# A nanobody against a helical surface of queuine tRNA-ribosyltransferase

The target is queuine tRNA-ribosyltransferase from a Synergistaceae bacterium, possibly just one domain of it: MFDCVLPTRNGRNGTLLTARGPINIKSKIYERDFSPLDPECDCYACRTFSRAYIRHLYRTGEILASRLCSWHNLRFLVALAEKMRQAILDGTFPAFREDFTASYASGSGE

The starting binder is a nanobody (VHH): QVQLQESGGGSVQAGGSLRLSCVASGSISGDNPMDWYRQAPGKQRELVAGITSRGSTLYGDFVKGRFTISRDNAKNTVYLQMDSLKPEDTAVYYCAALKEESYYDIRPYWGHGTQVTVSS

The predicted pose of the binder on its target:
């Protein structure tokens, strides 16, 4: 879970990690989607840029697009690790794991 | 060190035109994506248009073909041609440049804004 290579490789490929599963931000379905990059995230990239804007940067090979997605992906994994830590301390980790994996798997059908 | 200076704002009647200019200085060049945003009173800042380093463009849905972004890299300037202006286009218009200061420290830099007022 703490492998920093995965979030940056996914950022280069346009894969955005979300609680609802990964999405490919380069997909044409986001061409006119001016909603936040991940609506459930409050990281800098998600507060600042829309899906359409990040896709726009990817279309011309702007390295900044991959960097912004990598920032979000790293933030997502760090936040997930903190939630896992809290669930362990609370004695609720098995339930947390089941809920997360069900939600993550259900959204990855794109 | 990064400075963005907008100009060309003002007051016009509905249906009129304005051309905004933004001159960048410091470490901003033609290699940086540049954008126009706007913010009306009581509203969130929203993307009007963006242009990448290679000239690819994006427009907000509300533009509907009325505005054109362009850049002149020799002058380090980005332009927004605004035609068929409507009262709802009244806002402060901001130039922005996207720059990576250090690894994963990517920031939009903002100009001071130029007021556009469109009266009916």
């Amino acid at each position: 879970m703490f492998d920093c290579v995965l979030p940056t490789r996914n950022g280069r490929n346009g894969t955005l990690l979300t609680a609802r599963g990964p999405i490919n931000i380069k997909s044409k379905i986001y061409e006119r989607d001016f909603s936040p990059l991940d609506p459930e995230c409050d990281c800098y990239a998600c507060r600042t840029f829309s899906r359409a804007y990040i896709r726009h940067l990817y279309r011309t090979g702007e390295i900044l697009a991959s960097r912004l997605c990598s920032w979000h992906n790293l933030r997502f994994l760090v936040a997930l690790a903190e939630k896992m830590r809290q669930a362990i301390l609370d004695g609720t980790f098995p339930a947390f794991r089941e809920d997360f994996t069900a939600s993550y798997a259900s959204g990855s059908g794109e | 060190q990064v400075q963005l200076q907008e100009s060309g704002g003002g007051s016009v009647q509905a249906g009129g035109s304005l051309r905004l200019s933004c001159v960048a200085s410091g470490s901003i060049s033609g290699d940086n994506p540049m954008d126009w945003y706007r913010q009306a009173p009581g509203k969130q800042r929203e993307l009007v248009a963006g242009i990448t380093s290679r000239g690819s463009t994006l427009y907000g849905d509300f533009v509907k073909g009325r505005f054109t972004i362009s850049r002149d890299n020799a002058k380090n300037t980005v332009y927004l041609q605004m035609d068929s202006l409507k009262p709802e286009d009244t806002a402060v218009y901001y130039c922005a440049a996207l720059k990576e200061e250090s690894y994963y420290d990517i920031r939009p830099y903002w100009g001071h804004g130029t007021q556009v007022t469109v009266s009916s």

The site is mostly helical. It offers aromatic and aliphatic side chains, including the target's Y44, F49, Y53, L57, L64, L68 and W71, alongside the charged R32, E62 and R67. The nanobody meets it with all three CDR loops and the framework residue D61. Numbering is sequential along each chain and follows no antibody scheme.

Every effect on binding described here is inferred from computed structures and their computed interface quality, and nothing is measured. Each round mutates the running best, initially the starting nanobody, and is compared with it.

## CDR2 and its neighbors around the target's Y53 and T60

Round 1 makes R54K and G55R in CDR2. The binder's R54 only grazes the target's T60 and E62, and G55 has no regular partner. Predicted binding is essentially unchanged, so neither mutation is kept. K54 rests against T60 and hydrogen-bonds to its backbone, while R55 finds no lasting contact. A new hydrogen bond need not bring a net gain.

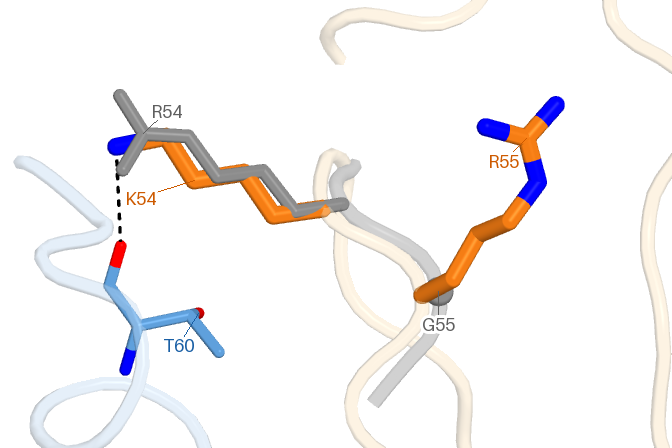
R54K and G55R near the target's T60, with old side chains in gray, new ones in orange and target residues in blue. Here and below, any dashes link polar atoms that lie close in one sampled model; the text counts only contacts that most of the models share.

Round 2 combines D35Q, G50H and Y59F. The binder's D35, in CDR1, lies against the target's Y53 and hydrogen-bonds to it. G50 brushes the target's H56, and Y59 brushes its R32 and F34. The variant underperforms badly in silico, with no reliable placement on the target. Glutamine may be too long for the hydrogen bond, or histidine too bulky for glycine's space.

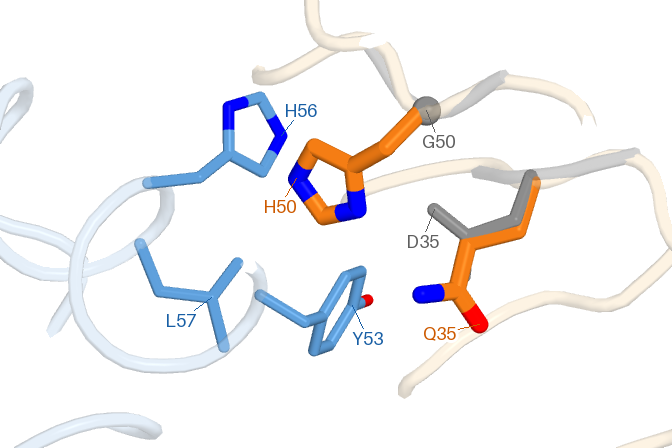
D35Q and G50H near the target's Y53, H56 and L57, with the two designs superimposed.

Round 3 brings L58P and E100I. The binder's L58 nestles among the target's F34, Y53 and H56, while E100 in CDR3 touches its L64 and forms a salt bridge with R67. The predicted effect is strongly negative, and the binding mode becomes uncertain. Proline is a plausible cause, since it shortens leucine's reach and constrains the backbone, though I100 may contribute.

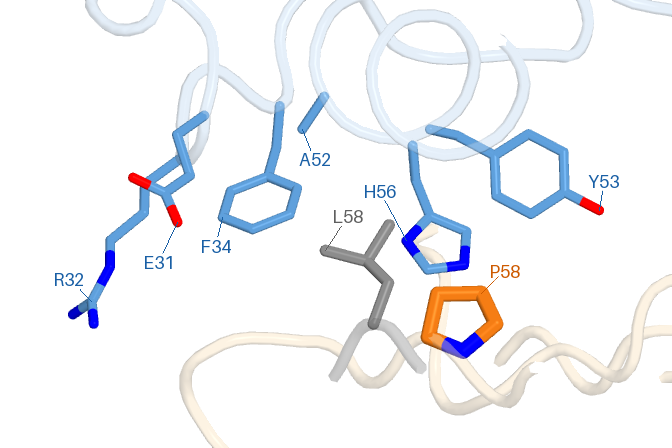
L58P among the target's F34, A52, Y53 and H56.

In round 4, D35L replaces the partner of the target's Y53, and E100D shortens the partner of its R67. The pair scores far below the running best and yields no trustworthy complex. Leucine's side chain cannot hydrogen-bond to tyrosine, and aspartate may not reach the arginine, so either could be responsible.

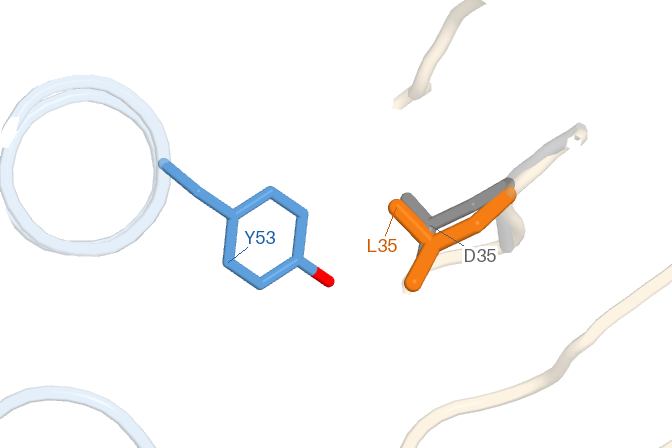
D35L beside the target's Y53, with the two designs superimposed.

Round 5 makes D35I, L58G and I106E. The binder's D35 and L58 both meet the target's Y53, and I106 lies on its L64, R67 and L68. These mutations are predicted to impair binding severely, leaving no dependable pose. Together they remove a hydrogen-bonding group, delete a hydrophobic side chain and bring charge to two leucines, and their effects cannot be separated.

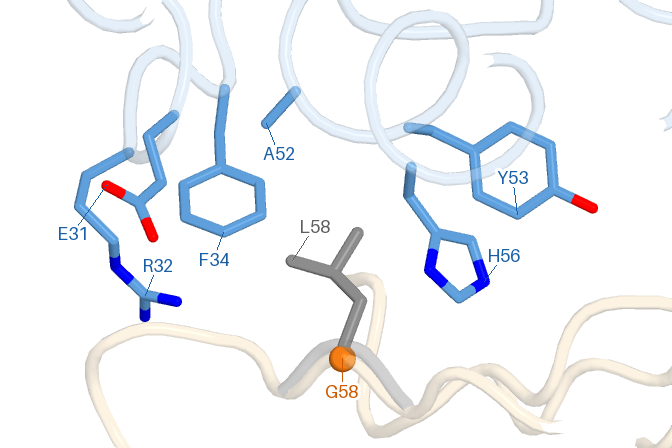
L58G near the target's F34, Y53 and H56, with the two designs superimposed.

## CDR3 between the target's F49 and R67

Round 6 pairs K99V with E100L. The binder's K99 has no consistent contact, whereas E100 holds the salt bridge to the target's R67. The variant underperforms in silico and is dropped. V99 stays out of contact, and L100 touches only L64. The binder's Y104 also leaves R67, and its S53 loses a backbone hydrogen bond to the target's E62, so the cost may extend beyond the salt bridge.

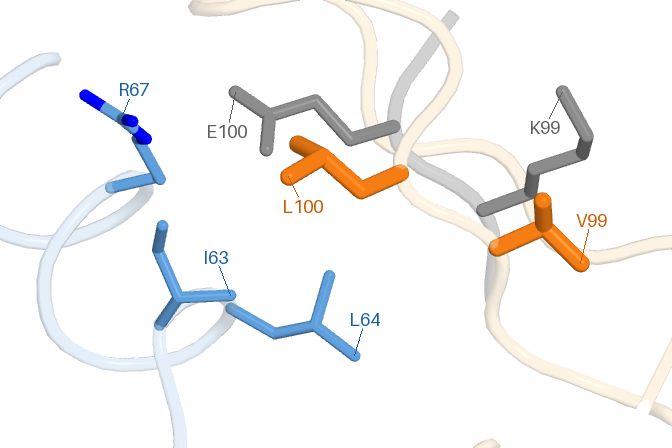
E100L and K99V near the target's I63, L64 and R67.

Round 7 introduces T57Q, Y103F and P108H. The binder's T57 skims the target's H56, Y103 lies against R67, and P108 only just reaches Y44, T48 and F49. The predicted effect is positive, and all three mutations enter the running best. Q57 and F103 behave much like their predecessors, but H108 now settles on F49. Contact between these rings is a reasonable explanation, although no variant isolates it.

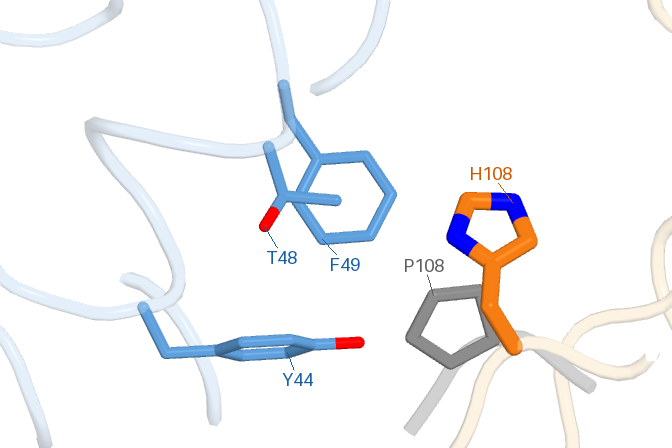
P108H beside the target's Y44, T48 and F49.

Round 8 tries G50E, E100K and R107L. The binder's G50 and R107 make only glancing contact with the target's H56 and Y44, respectively, and E100 pairs with its R67. The variant falls far below the running best in silico and cannot be placed with confidence. Lysine may be repelled by R67, and glutamate may not fit at position 50.

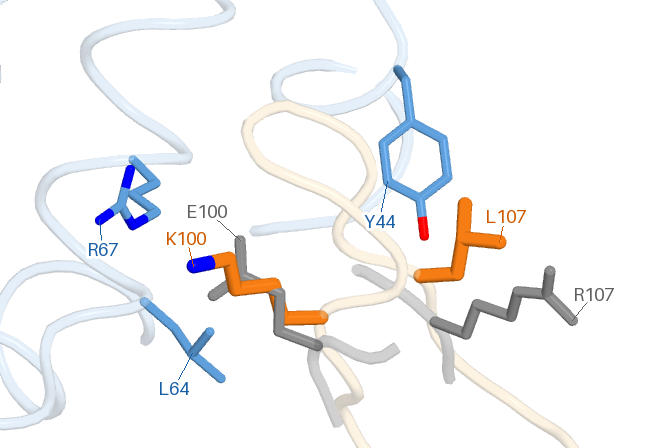
E100K and R107L near the target's Y44, L64 and R67.

Round 9 combines the reversion Q57T with E100L and H108K. The binder's Q57 hardly meets the target's H56, E100 contacts L64 and R67, and H108 sits on F49. The variant scores level with the running best and is not adopted. L100 retains only L64, and the binder's Y104 again leaves R67. K108 lies along T48 and F49, with a backbone hydrogen bond to Y44. That may offset the losses, or the salt bridge may be worth little.

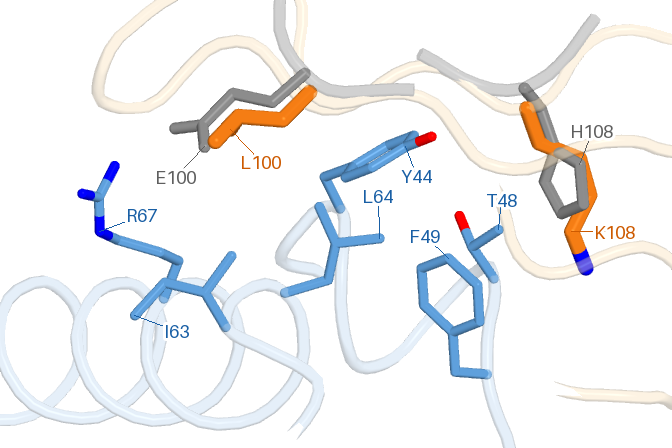
H108K and E100L near the target's Y44, T48, F49, L64 and R67.

## Across the three loops, from the target's F49 to E62

Round 10 makes G50E, R54G and L98E. In the running best, the binder's G50 brushes the target's H56, R54 rests on T60, and L98 covers F49 and L64. The predicted effect is sharply negative, and the nanobody adopts a different pose. E50 pairs with the target's K26, while E98 touches its R12 and I63 and hydrogen-bonds to S66. G54 has no steady partner. The new acids probably suit the original, largely hydrophobic surface poorly.

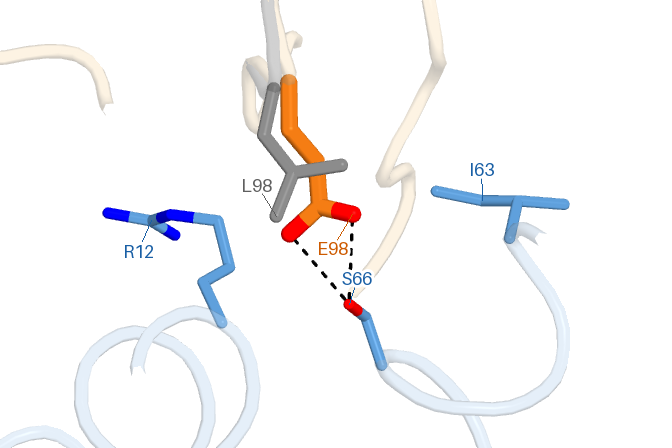
L98E with the target's R12, I63 and S66, with the two binders superimposed.

Round 11 tests D31K, P33L and R54N. The binder's D31 is at the fringe of the target's E62, P33 fits against L57, E62 and L64, and R54 contacts T60. The predicted effect is neutral, and the running best stands. K31 makes no stable contact, L33 keeps L57 and E62, and N54 only skims the surface. The binder's T52 loses its hydrogen bond to T60, so this region seems to tolerate some loosening.

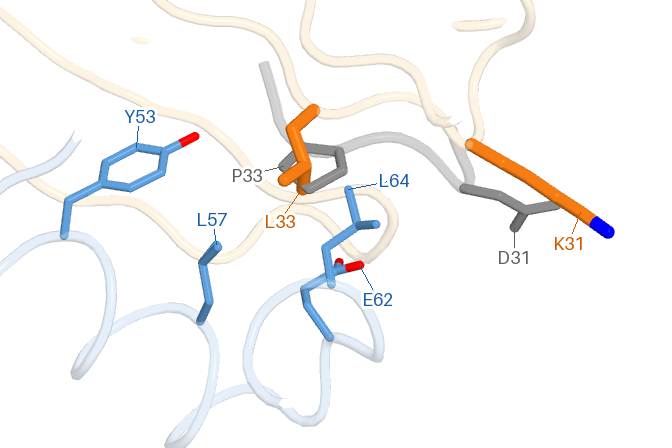
P33L and D31K near the target's Y53, L57, E62 and L64.

Round 12 joins E100L and H108K to the reversion F103Y. The binder's E100 meets the target's L64 and R67, F103 also lies on R67, and H108 on F49. In silico the variant ties with the running best and is set aside. L100 touches L64 alone, and K108 stays on F49. Y103 adds a backbone hydrogen bond to R67 as the binder's Y104 leaves it. Once again, the salt bridge looks replaceable.

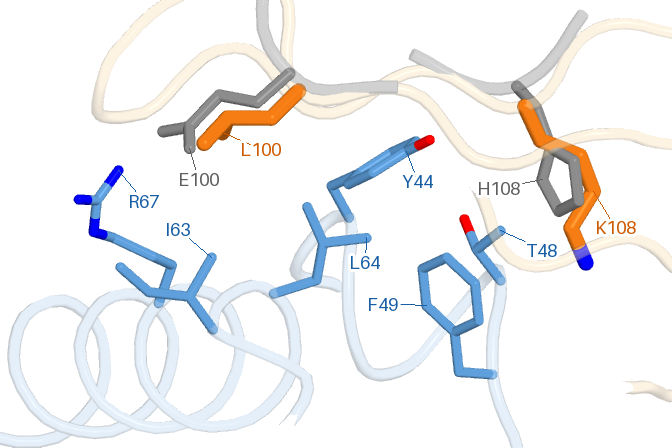
H108K and E100L with the target's Y44, T48, F49, I63, L64 and R67.

Round 13 makes S53R, D105E and H108K. The binder's S53 hydrogen-bonds to the target's E62 through both backbone and side chain, D105 has no regular partner, and H108 contacts F49. The combination is predicted to impair binding. R53 keeps the backbone bond and gains a salt bridge, and K108 repeats its contacts from round 9. However, the binder's P33, R54 and D61 come away from the target's E62, T60 and F34, respectively. Since K108 appears in two neutral variants, the bulky arginine is the likelier cause.

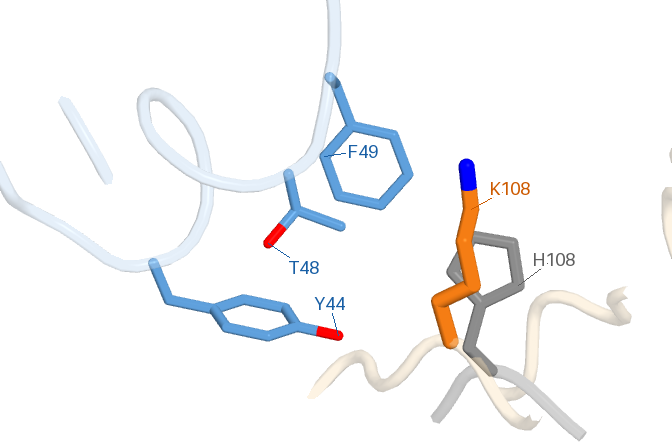
H108K beside the target's Y44, T48 and F49.

Round 14 pairs P33G with Y59H. The binder's P33 touches the target's L57, E62 and L64, and its Y59 now makes a backbone hydrogen bond to R32. This variant scores below the running best. H59 preserves that bond, but G33 is left just grazing E62. Given that leucine is tolerated in round 11, position 33 seems to need some nonpolar bulk more than proline specifically.

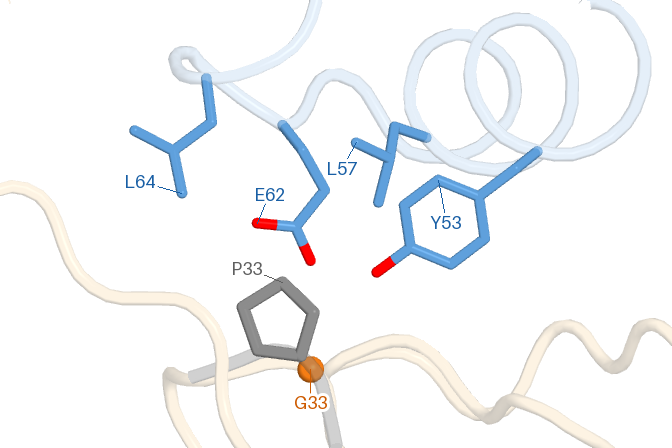
P33G near the target's Y53, L57, E62 and L64.

## The surface around the target's L64 and L68, and its border with CDR2

Round 15 combines G50R, L98V and I106E. The binder's G50 is close to the target's H56, L98 spans F49 and L64, and I106 rests on L64 and L68. The variant underperforms by a wide margin in silico, and no convincing pose emerges. Arginine may crowd the interface, valine may fall short, and glutamate is costly to bury against leucines.

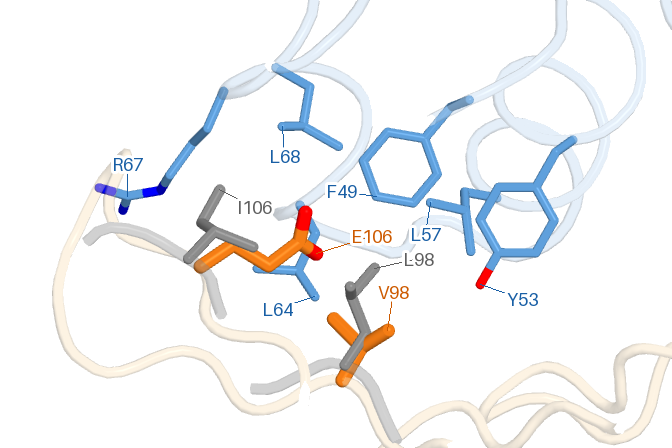
I106E and L98V near the target's F49, L64, R67 and L68, with the two designs superimposed.

Round 16 makes S102G and I106F. The binder's S102 has no persistent contact, and I106 covers the target's L64 and L68. The pair is predicted to improve binding, and both mutations are carried forward. F106 keeps those leucines and also reaches Y44, R67 and W71, while the binder's T52 shifts its packing from the target's T60 to L57. The larger ring probably fills this hydrophobic surface better, although G102, which stays out of contact, may help by freeing the loop.

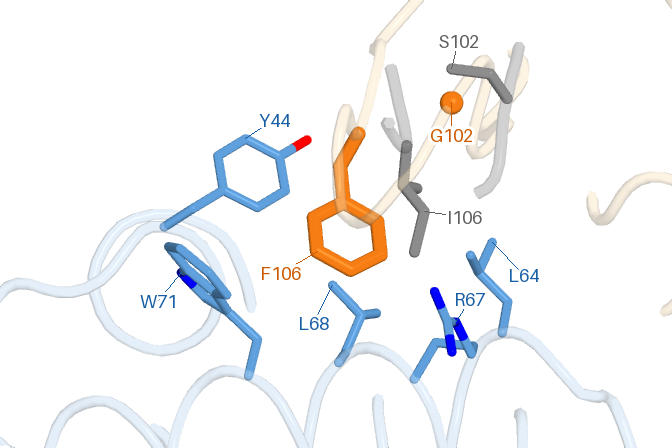
I106F and S102G near the target's Y44, L64, R67, L68 and W71.

Round 17 tries G50T, S53H and K99I. The binder's G50 and K99 lightly touch the target's H56 and L64, respectively, and S53 hydrogen-bonds to E62. The predicted effect is negative, so the mutations are discarded. T50 meets the target's Y53, and the binder's S56 gains a backbone hydrogen bond to H56. But H53 scarcely reaches E62, I99 has no partner, and the binder's P33 and T52 lose packing. As in round 13, a large residue at position 53 may unsettle its neighbors.

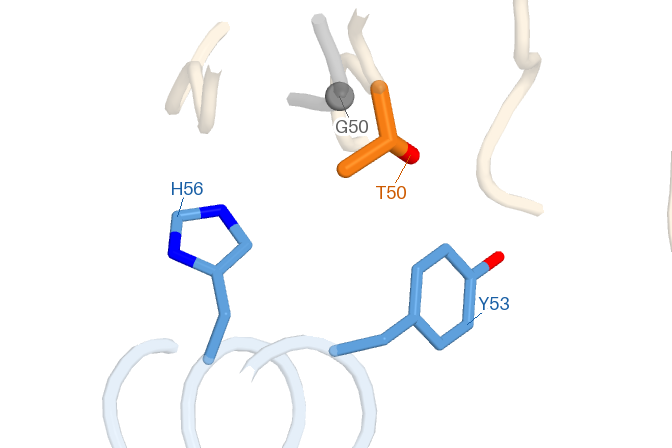
G50T beside the target's Y53 and H56.

Round 18 brings together Q57T, K99S and E100L. The binder's Q57 skims the target's H56 and R59, K99 skims L64, and E100 pairs with R67. The variant outperforms the running best in silico and replaces it. T57 and S99 remain peripheral, but L100 now lies against both L64 and R67. The binder's F103 gains packing and a backbone hydrogen bond with R67, and its L58 reaches the target's A52, though its S56 leaves T60. E100L is present in one negative and two neutral rounds too, so any benefit probably depends on neighbors such as S99 or F106.

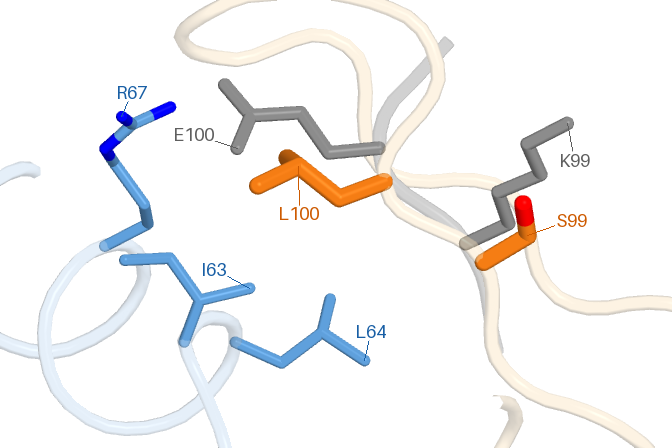
E100L and K99S near the target's I63, L64 and R67.

## The whole interface

The best design overall comes from round 18: QVQLQESGGGSVQAGGSLRLSCVASGSISGDNPMDWYRQAPGKQRELVAGITSRGSTLYGDFVKGRFTISRDNAKNTVYLQMDSLKPEDTAVYYCAALSLEGFYDFRHYWGHGTQVTVSS

It differs from the start by K99S, E100L, S102G, Y103F, I106F and P108H, all in CDR3. It scores far above the starting nanobody, although its predicted interface is only moderately certain.

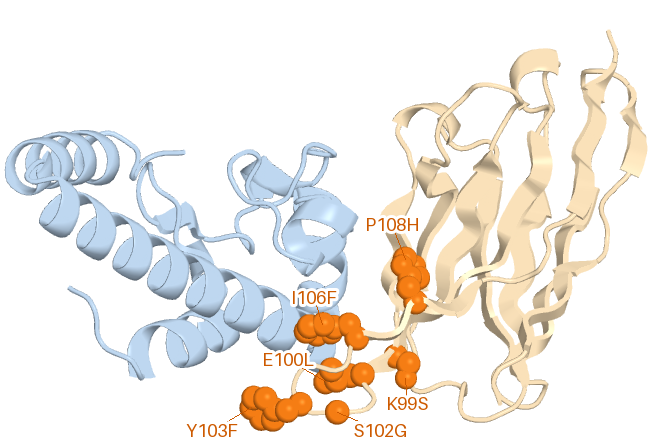
The final complex, with the target in pale blue, the binder in pale orange and side chains that differ from the start as orange spheres.

In CDR3, the predictions favor hydrophobic and aromatic coverage. The binder's L98 spans the target's F49 and L64, and F106 lies against Y44, R67, L68 and W71. L100, F103 and Y104 surround the target's R67, whose salt bridge appears dispensable in this setting. Position 108 accepts histidine or lysine against F49.

In CDR1 and CDR2, they favor the original residues. The binder's D35 hydrogen-bonds to the target's Y53, L58 fills the space beside F34, Y53 and H56, and position 33 supplies nonpolar bulk against L57. The small, polar T52 and S53 bond to the target's T60 and E62, and the framework's D61 pairs with R32. Binder positions 31, 54, 55 and 57 appear more forgiving.

The predictions disfavor replacing the binder's D35 or L58, enlarging G50 or S53, shrinking position 33 to glycine, and placing acids at 98 or 106. Each of these warnings comes from mutations made in combination, so it marks a likely risk without establishing a single cause.